The nanobody covered a largely hydrophobic, mostly helical surface on a LexA family protein from Bradyrhizobium, with aromatic side chains in the middle and a polar, basic patch at one edge. All structures and binding effects described here were computed, and none was measured.

Target sequence: MSQKSGARFTEKQGHYLAFIYTYSHMFGRPPAEADMRRHFGVSPPSVHQMIVTLERNGLIRRRADTPRSIEILVRPENLPILSWLGIKPSKSL

Starting nanobody: EVQLQASGGGFVQPGGSLRLSCAASGATSGVVAMGWFRQAPGKEREFVSAISLLYGDTHYYADSVKGRFTISRDNSKNTVYLQMNSLRAEDTATYYCAWLRLSPDGRFYTYWGQGTQVTVSS

Residues are numbered sequentially along each chain, without an antibody numbering scheme. Every mutation was in the nanobody, and each variant was built on and compared with the incumbent, the best design up to that point.

## Variant 1: Val31→Ile + Leu102→Val

Val31 in CDR1 only grazed target Met26, while Leu102 in CDR3 lay against target Thr22, Tyr23 and Phe27. The pair was predicted to weaken binding, and no reliable pose emerged. A shorter valine may have fallen short of that aromatic patch, though the two effects could not be separated.

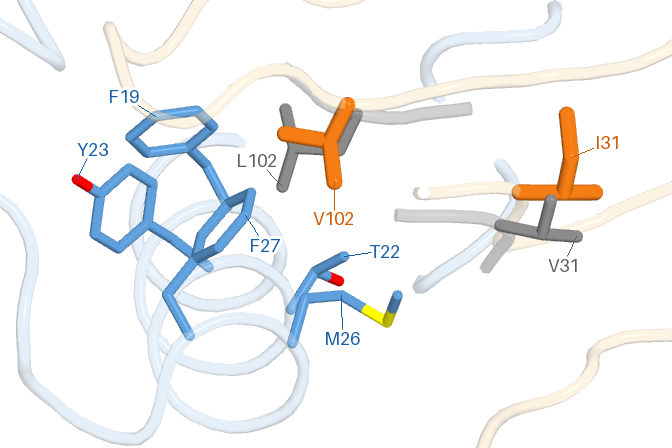
Leu102→Val and Val31→Ile near target Thr22, Tyr23, Met26 and Phe27, with old side chains gray, new ones orange and target residues blue. Dashes in these pictures mark polar contacts in a single prediction; the discussion ignores those that don't recur across predictions.

## Variant 2: Leu100→Ile + Gly106→Thr

In CDR3, Leu100 rested on target Trp84, and the backbone of Gly106 hydrogen-bonded to target His39. Computed binding went down. The complex could not be modelled with confidence, but both new residues branch at the beta carbon, which could have restricted the loop's shape.

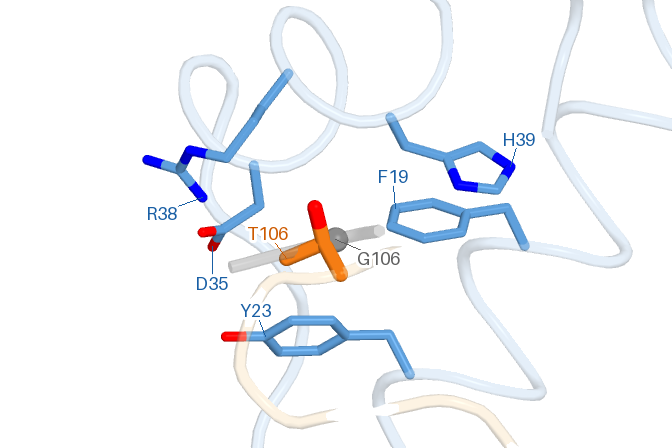
Gly106→Thr beside target Asp35, Arg38 and His39.

## Variant 3: Leu54→Met + Arg107→His

Leu54 in CDR2 nestled among target Tyr21, Thr22, His25 and Ile81. Arg107 in CDR3 leaned on target Arg38 despite their shared positive charge. The result was a predicted loss, with no dependable pose. Any relief from charge repulsion may have been outweighed by poorer packing at either position.

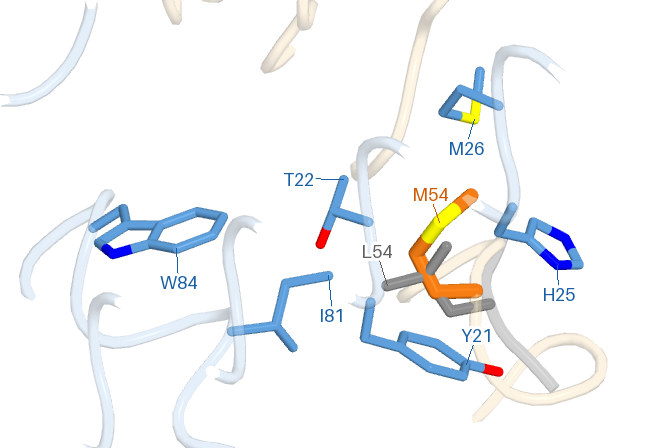
Leu54→Met among target Tyr21, Thr22, His25 and Ile81.

## Variant 4: Tyr55→Phe + Asp105→Ser

Tyr55 in CDR2 contacted target Tyr21, Pro76, Glu77 and Ile81, and Asp105 in CDR3 made a backbone hydrogen bond to target Arg38. Together the mutations were expected to reduce affinity. The placement was too uncertain to show whether the missing hydroxyl or the missing negative charge mattered.

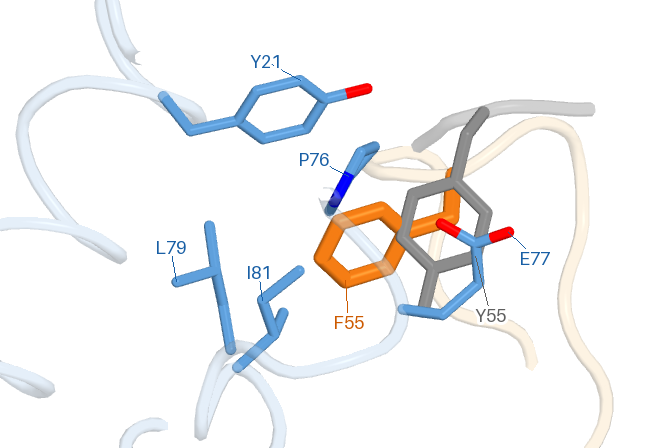
Tyr55→Phe, laid onto the earlier design's pose, near target Tyr21, Pro76, Glu77 and Ile81.

## Variant 5: Val32→Ile + Leu100→Gly

Val32 in CDR1 sat against target Thr22 and Met26, and Leu100 against target Trp84. This combination was predicted to strengthen binding and became the incumbent, so both mutations were carried forward.

Ile32 kept the valine's partners and also reached Trp84, while Gly100 merely brushed target Leu85. The pose shifted, bringing nanobody Phe37 onto target Ile87 and nanobody Leu102 onto target Phe19. Removing the leucine plausibly made room for a closer fit as the larger isoleucine took over the tryptophan, although neither mutation was tested alone.

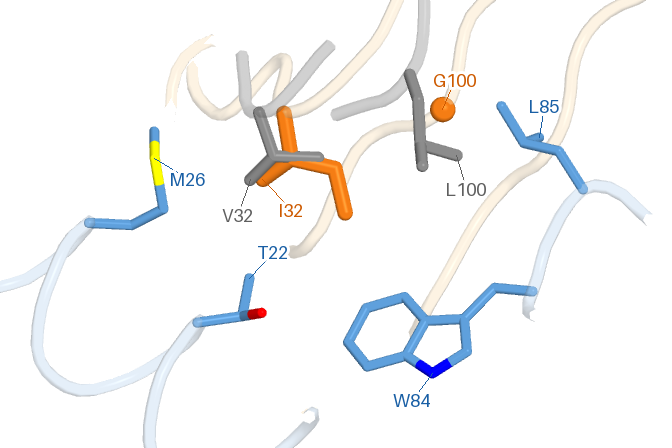
Val32→Ile and Leu100→Gly with target Thr22, Met26, Trp84 and Leu85.

## Variant 6: Ile32→Glu + Phe108→Trp

Ile32 bridged target Thr22, Met26 and Trp84, while Phe108 in CDR3 touched target His39, Trp84 and Leu85. Computed binding fell sharply. Glu32 retained only Met26, and Trp108 moved over to target Gly86 and Lys88. In the shifted pose, nanobody Tyr55 lost a hydrogen bond to the backbone of target Pro76. A carboxylate probably suited this greasy patch poorly, and the larger ring may not have fitted the phenylalanine's site.

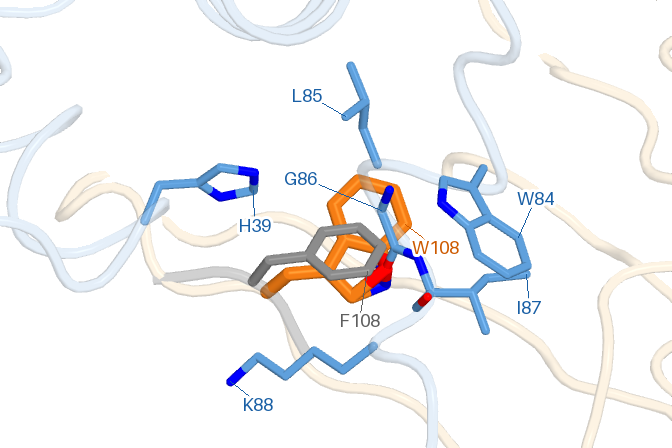
Phe108→Trp with target His39, Trp84, Leu85, Gly86 and Lys88.

## Variant 7: Gly106→Ser + Phe108→Met

Gly106 supplied the backbone hydrogen bond to target His39, and Phe108 lay against that histidine and target Trp84 and Leu85. A large predicted loss followed, leaving no trustworthy pose. The loop may have needed glycine's backbone freedom, a flat ring beside the histidine, or both.

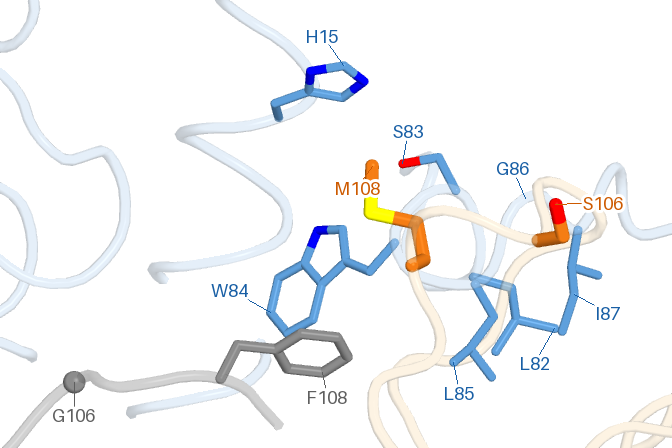
Phe108→Met and Gly106→Ser, laid onto the earlier design's pose, near target Trp84, Leu85 and Ile87.

## Variant 8: Val31→Thr + Tyr55→Ala

Val31 was at the fringe of target Met26. Tyr55 covered target Tyr21, Pro76 and Ile81 and hydrogen-bonded to the backbone of target Pro76 and Glu77. The variant was expected to reduce affinity greatly, and its pose was unresolved. Losing the ring seemed the likelier cause, since the valine had contributed so little contact.

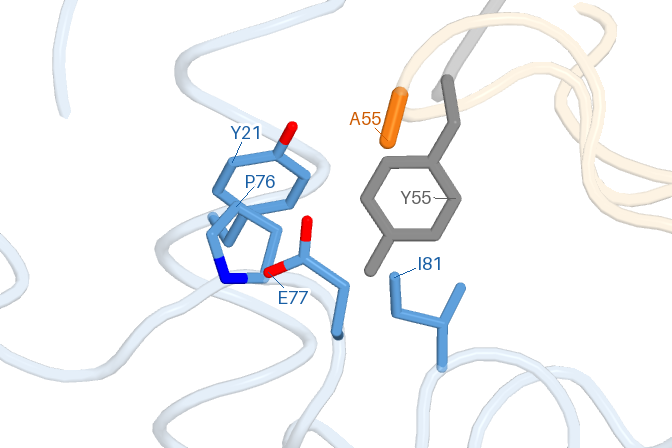
Tyr55→Ala near target Tyr21, Pro76, Glu77 and Ile81.

## Variant 9: Leu54→Ala + Arg107→Glu

Leu54 filled the space among target Tyr21, Thr22, His25, Met26 and Ile81, and its backbone hydrogen-bonded to Tyr21. Arg107 still lay against target Arg38. These mutations were predicted to weaken binding. Ala54 held on to Thr22 alone, and Glu107 hardly reached Arg38. The charge reversal produced no salt bridge, so there was apparently little to repay the lost packing.

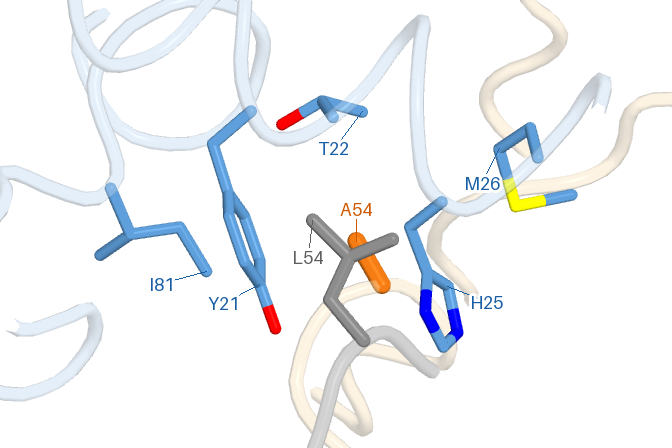
Leu54→Ala among target Tyr21, Thr22, His25, Met26 and Ile81.

## Variant 10: Tyr55→Leu + Ser103→Glu

Tyr55 had its ring against target Tyr21, Pro76 and Ile81, with hydrogen bonds to the nearby backbone. Ser103 in CDR3 skimmed target Tyr23 and Phe27. Computed binding dropped steeply, and no convincing pose was found. Leucine may have been a poor stand-in for a flat ring, or glutamate may have been unwelcome beside the target's aromatics.

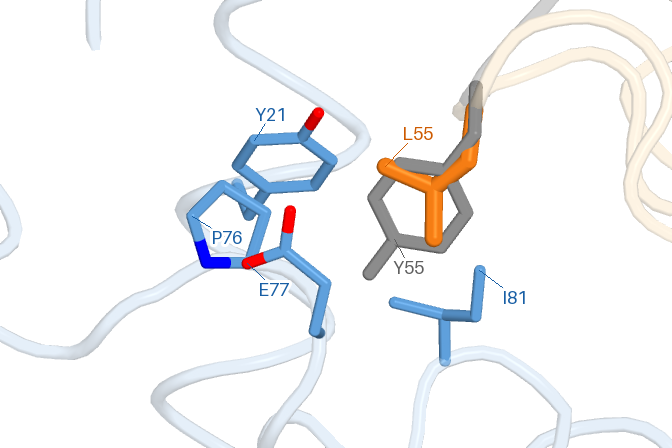
Tyr55→Leu near target Tyr21, Pro76, Glu77 and Ile81.

## Variant 11: Ser52→Ile + Tyr55→Phe

Ser52 in CDR2 made only glancing contact with target Ile81. Tyr55 touched target Tyr21, Pro76 and Ile81 and hydrogen-bonded to the backbone of target Pro76 and Glu77. The outcome was a large predicted gain, and both mutations were kept in the new incumbent.

Ile52 settled against target Leu82, while Phe55 stayed on Tyr21 and Pro76 without the hydrogen bonds. As the pose shifted, framework residues Phe47 and Asp63 of the nanobody met target Pro89 and Ser90 respectively, and nanobody Phe37 left target Ile87. Swapping a small polar residue for a hydrophobic one next to Leu82 probably helped. Tyr55→Phe had also been part of the predicted loss in variant 4, so its effect either depended on context or was masked by its partner.

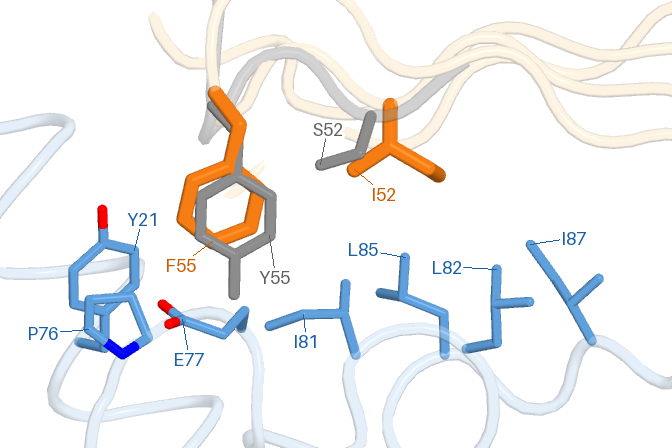
Tyr55→Phe and Ser52→Ile with target Tyr21, Pro76, Ile81 and Leu82.

## Variant 12: Leu53→Met + Leu102→Tyr

Leu53 in CDR2 just reached target His25, whereas Leu102 was lodged among target Phe19, Thr22, Tyr23 and Phe27. Affinity was expected to fall substantially. Met53 had no stable contact. Tyr102 kept the leucine's partners, added target Met26, and hydrogen-bonded to Thr22 and to the backbone of Phe19 and Tyr23.

The pose moved, however. Nanobody Phe108 gained target Trp84, but nanobody Phe47, Leu54 and Phe55 lost target Ile87, Ile81 and Pro76 respectively. The bulkier tyrosine may have won its local contacts by prying the rest of the interface loose.

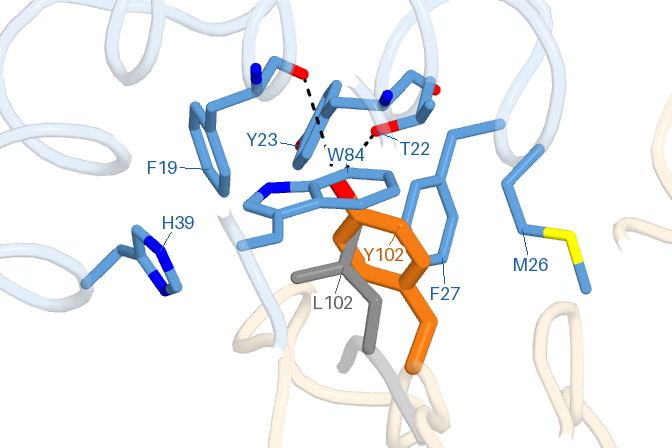
Leu102→Tyr among target Phe19, Thr22, Tyr23, Met26 and Phe27.

## Variant 13: Ala33→Asn + Leu54→Val

Ala33 in CDR1 lightly touched target Leu85, and Leu54 contacted target Thr22 and Ile81. Computed binding was essentially unchanged, and the incumbent stayed. Asn33 pressed against Leu85, and Val54 kept Thr22 while nanobody Phe55 picked up Ile81. Nanobody Phe47 and Asp63 slipped off target Pro89 and Ser90. The gains and losses appeared to cancel.

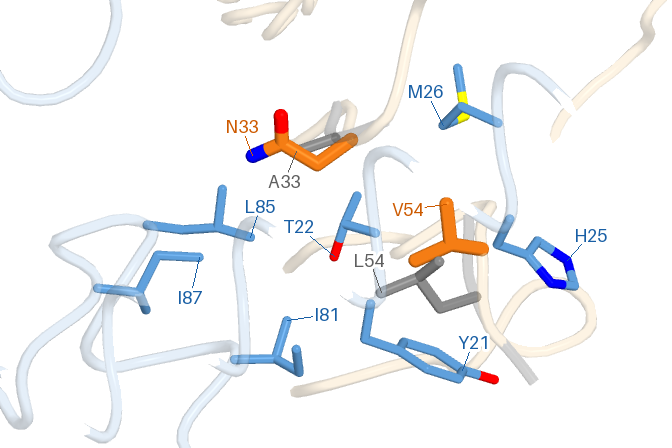
Leu54→Val and Ala33→Asn with target Thr22, Ile81 and Leu85.

## Variant 14: Gly30→Leu + Pro104→Ser

Gly30 in CDR1 sat at the edge of target Met26. Pro104 in CDR3 lay on target Phe27 and made a backbone hydrogen bond to target Tyr23. The pair was predicted to weaken binding severely. The nanobody adopted a different pose, with Leu30 grazing target Ile87 and Ser104 making no lasting contact. Proline's rigidity may have held CDR3 in shape, although replacing the glycine could also have distorted CDR1.

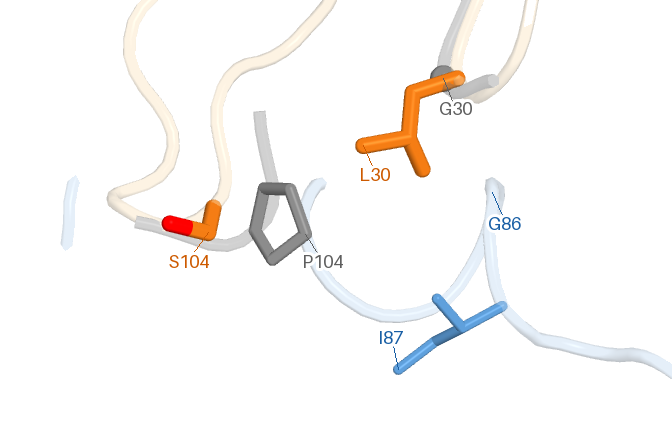
Pro104→Ser and Gly30→Leu, with the old binder laid onto the new pose, and target Gly86 and Ile87.

## Variant 15: Ala33→Met + Asp105→Lys

Ala33 had marginal contact with target Leu85, and Asp105 bonded through its backbone to target Arg38. Computed binding went down. Met33 only brushed target Leu85 and Ile87, and nanobody Asp63 lost target Ser90. Lys105 preserved the hydrogen bond and lay along Arg38, but trading a negative charge for a positive one there was probably unfavorable.

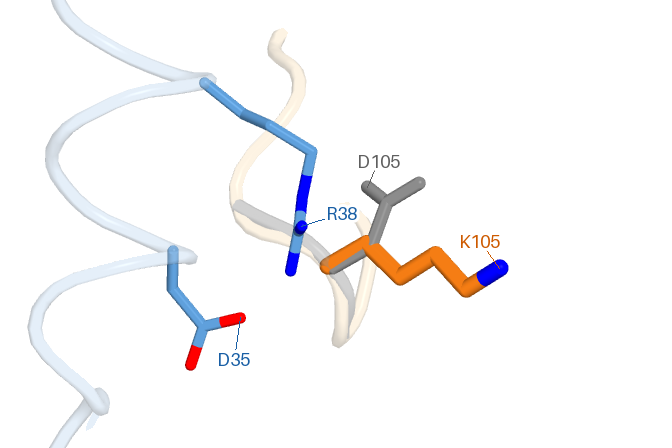
Asp105→Lys beside target Asp35 and Arg38.

## Variant 16: Asp105→Asn + Phe108→Asn

Asp105 held its backbone hydrogen bond to target Arg38, and Phe108 sat between target His39 and Leu85. This variant gave a predicted loss. Asn105 kept the bond, but Asn108 scarcely touched His39. Nanobody Ile32 and Leu102 both lost target Thr22, and nanobody Asp63 lost target Ser90. Removing the ring likely loosened the surrounding fit, and neutralizing the aspartate may have added to the cost.

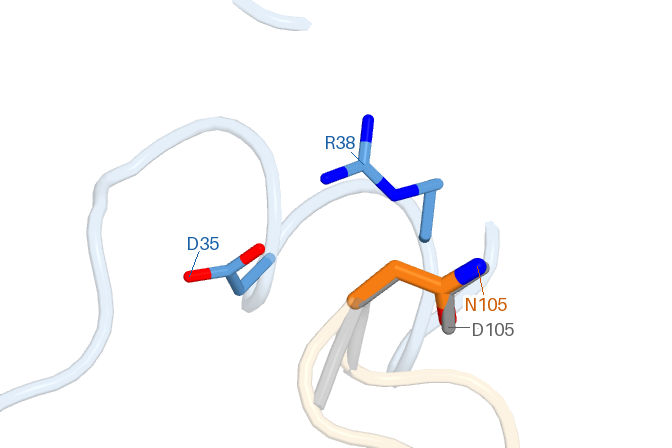
Asp105→Asn beside target Asp35 and Arg38.

## The resulting design

The best design overall was variant 11, carrying Val32→Ile + Ser52→Ile + Tyr55→Phe + Leu100→Gly. It was predicted to bind far more strongly than the starting nanobody, with a confidently modelled interface.

Final nanobody: EVQLQASGGGFVQPGGSLRLSCAASGATSGVIAMGWFRQAPGKEREFVSAIILLFGDTHYYADSVKGRFTISRDNSKNTVYLQMNSLRAEDTATYYCAWGRLSPDGRFYTYWGQGTQVTVSS

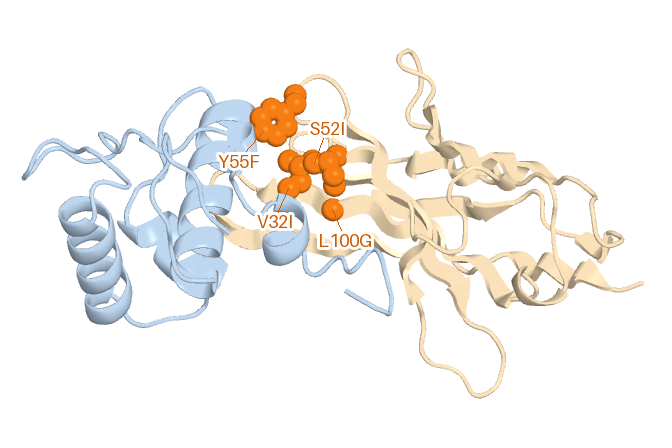
The final complex, with the target pale blue, the nanobody pale orange and the side chains that differ from the start as orange spheres.

## What this target wants from a binder

The predictions favored closely fitted hydrophobic side chains, though paired mutations left each position's share uncertain. On the nanobody, that meant Ile32 against target Thr22, Met26 and Trp84, with glycine at 100 apparently making room, and Leu102 among target Phe19, Thr22, Tyr23 and Phe27. In CDR2, they favored Ile52 on target Leu82, leucine or possibly valine at 54 by target Thr22, and an aromatic ring at 55 on target Tyr21 and Pro76. The framework extended the interface, with Tyr60 on target Leu82 and Phe47 and Asp63 along the target loop from Ile87 to Ser90.

In CDR3, the predictions favored keeping Pro104, Asp105 and Gly106, whose backbones hydrogen-bonded to target Tyr23, Arg38 and His39 respectively, and Phe108 between target His39 and Leu85. They argued against a negative charge at 32, a nonaromatic residue at 55, resizing 102, and replacing Gly106 or Phe108. Even the like-charged Arg107 was retained, as neither variant that replaced it improved computed binding.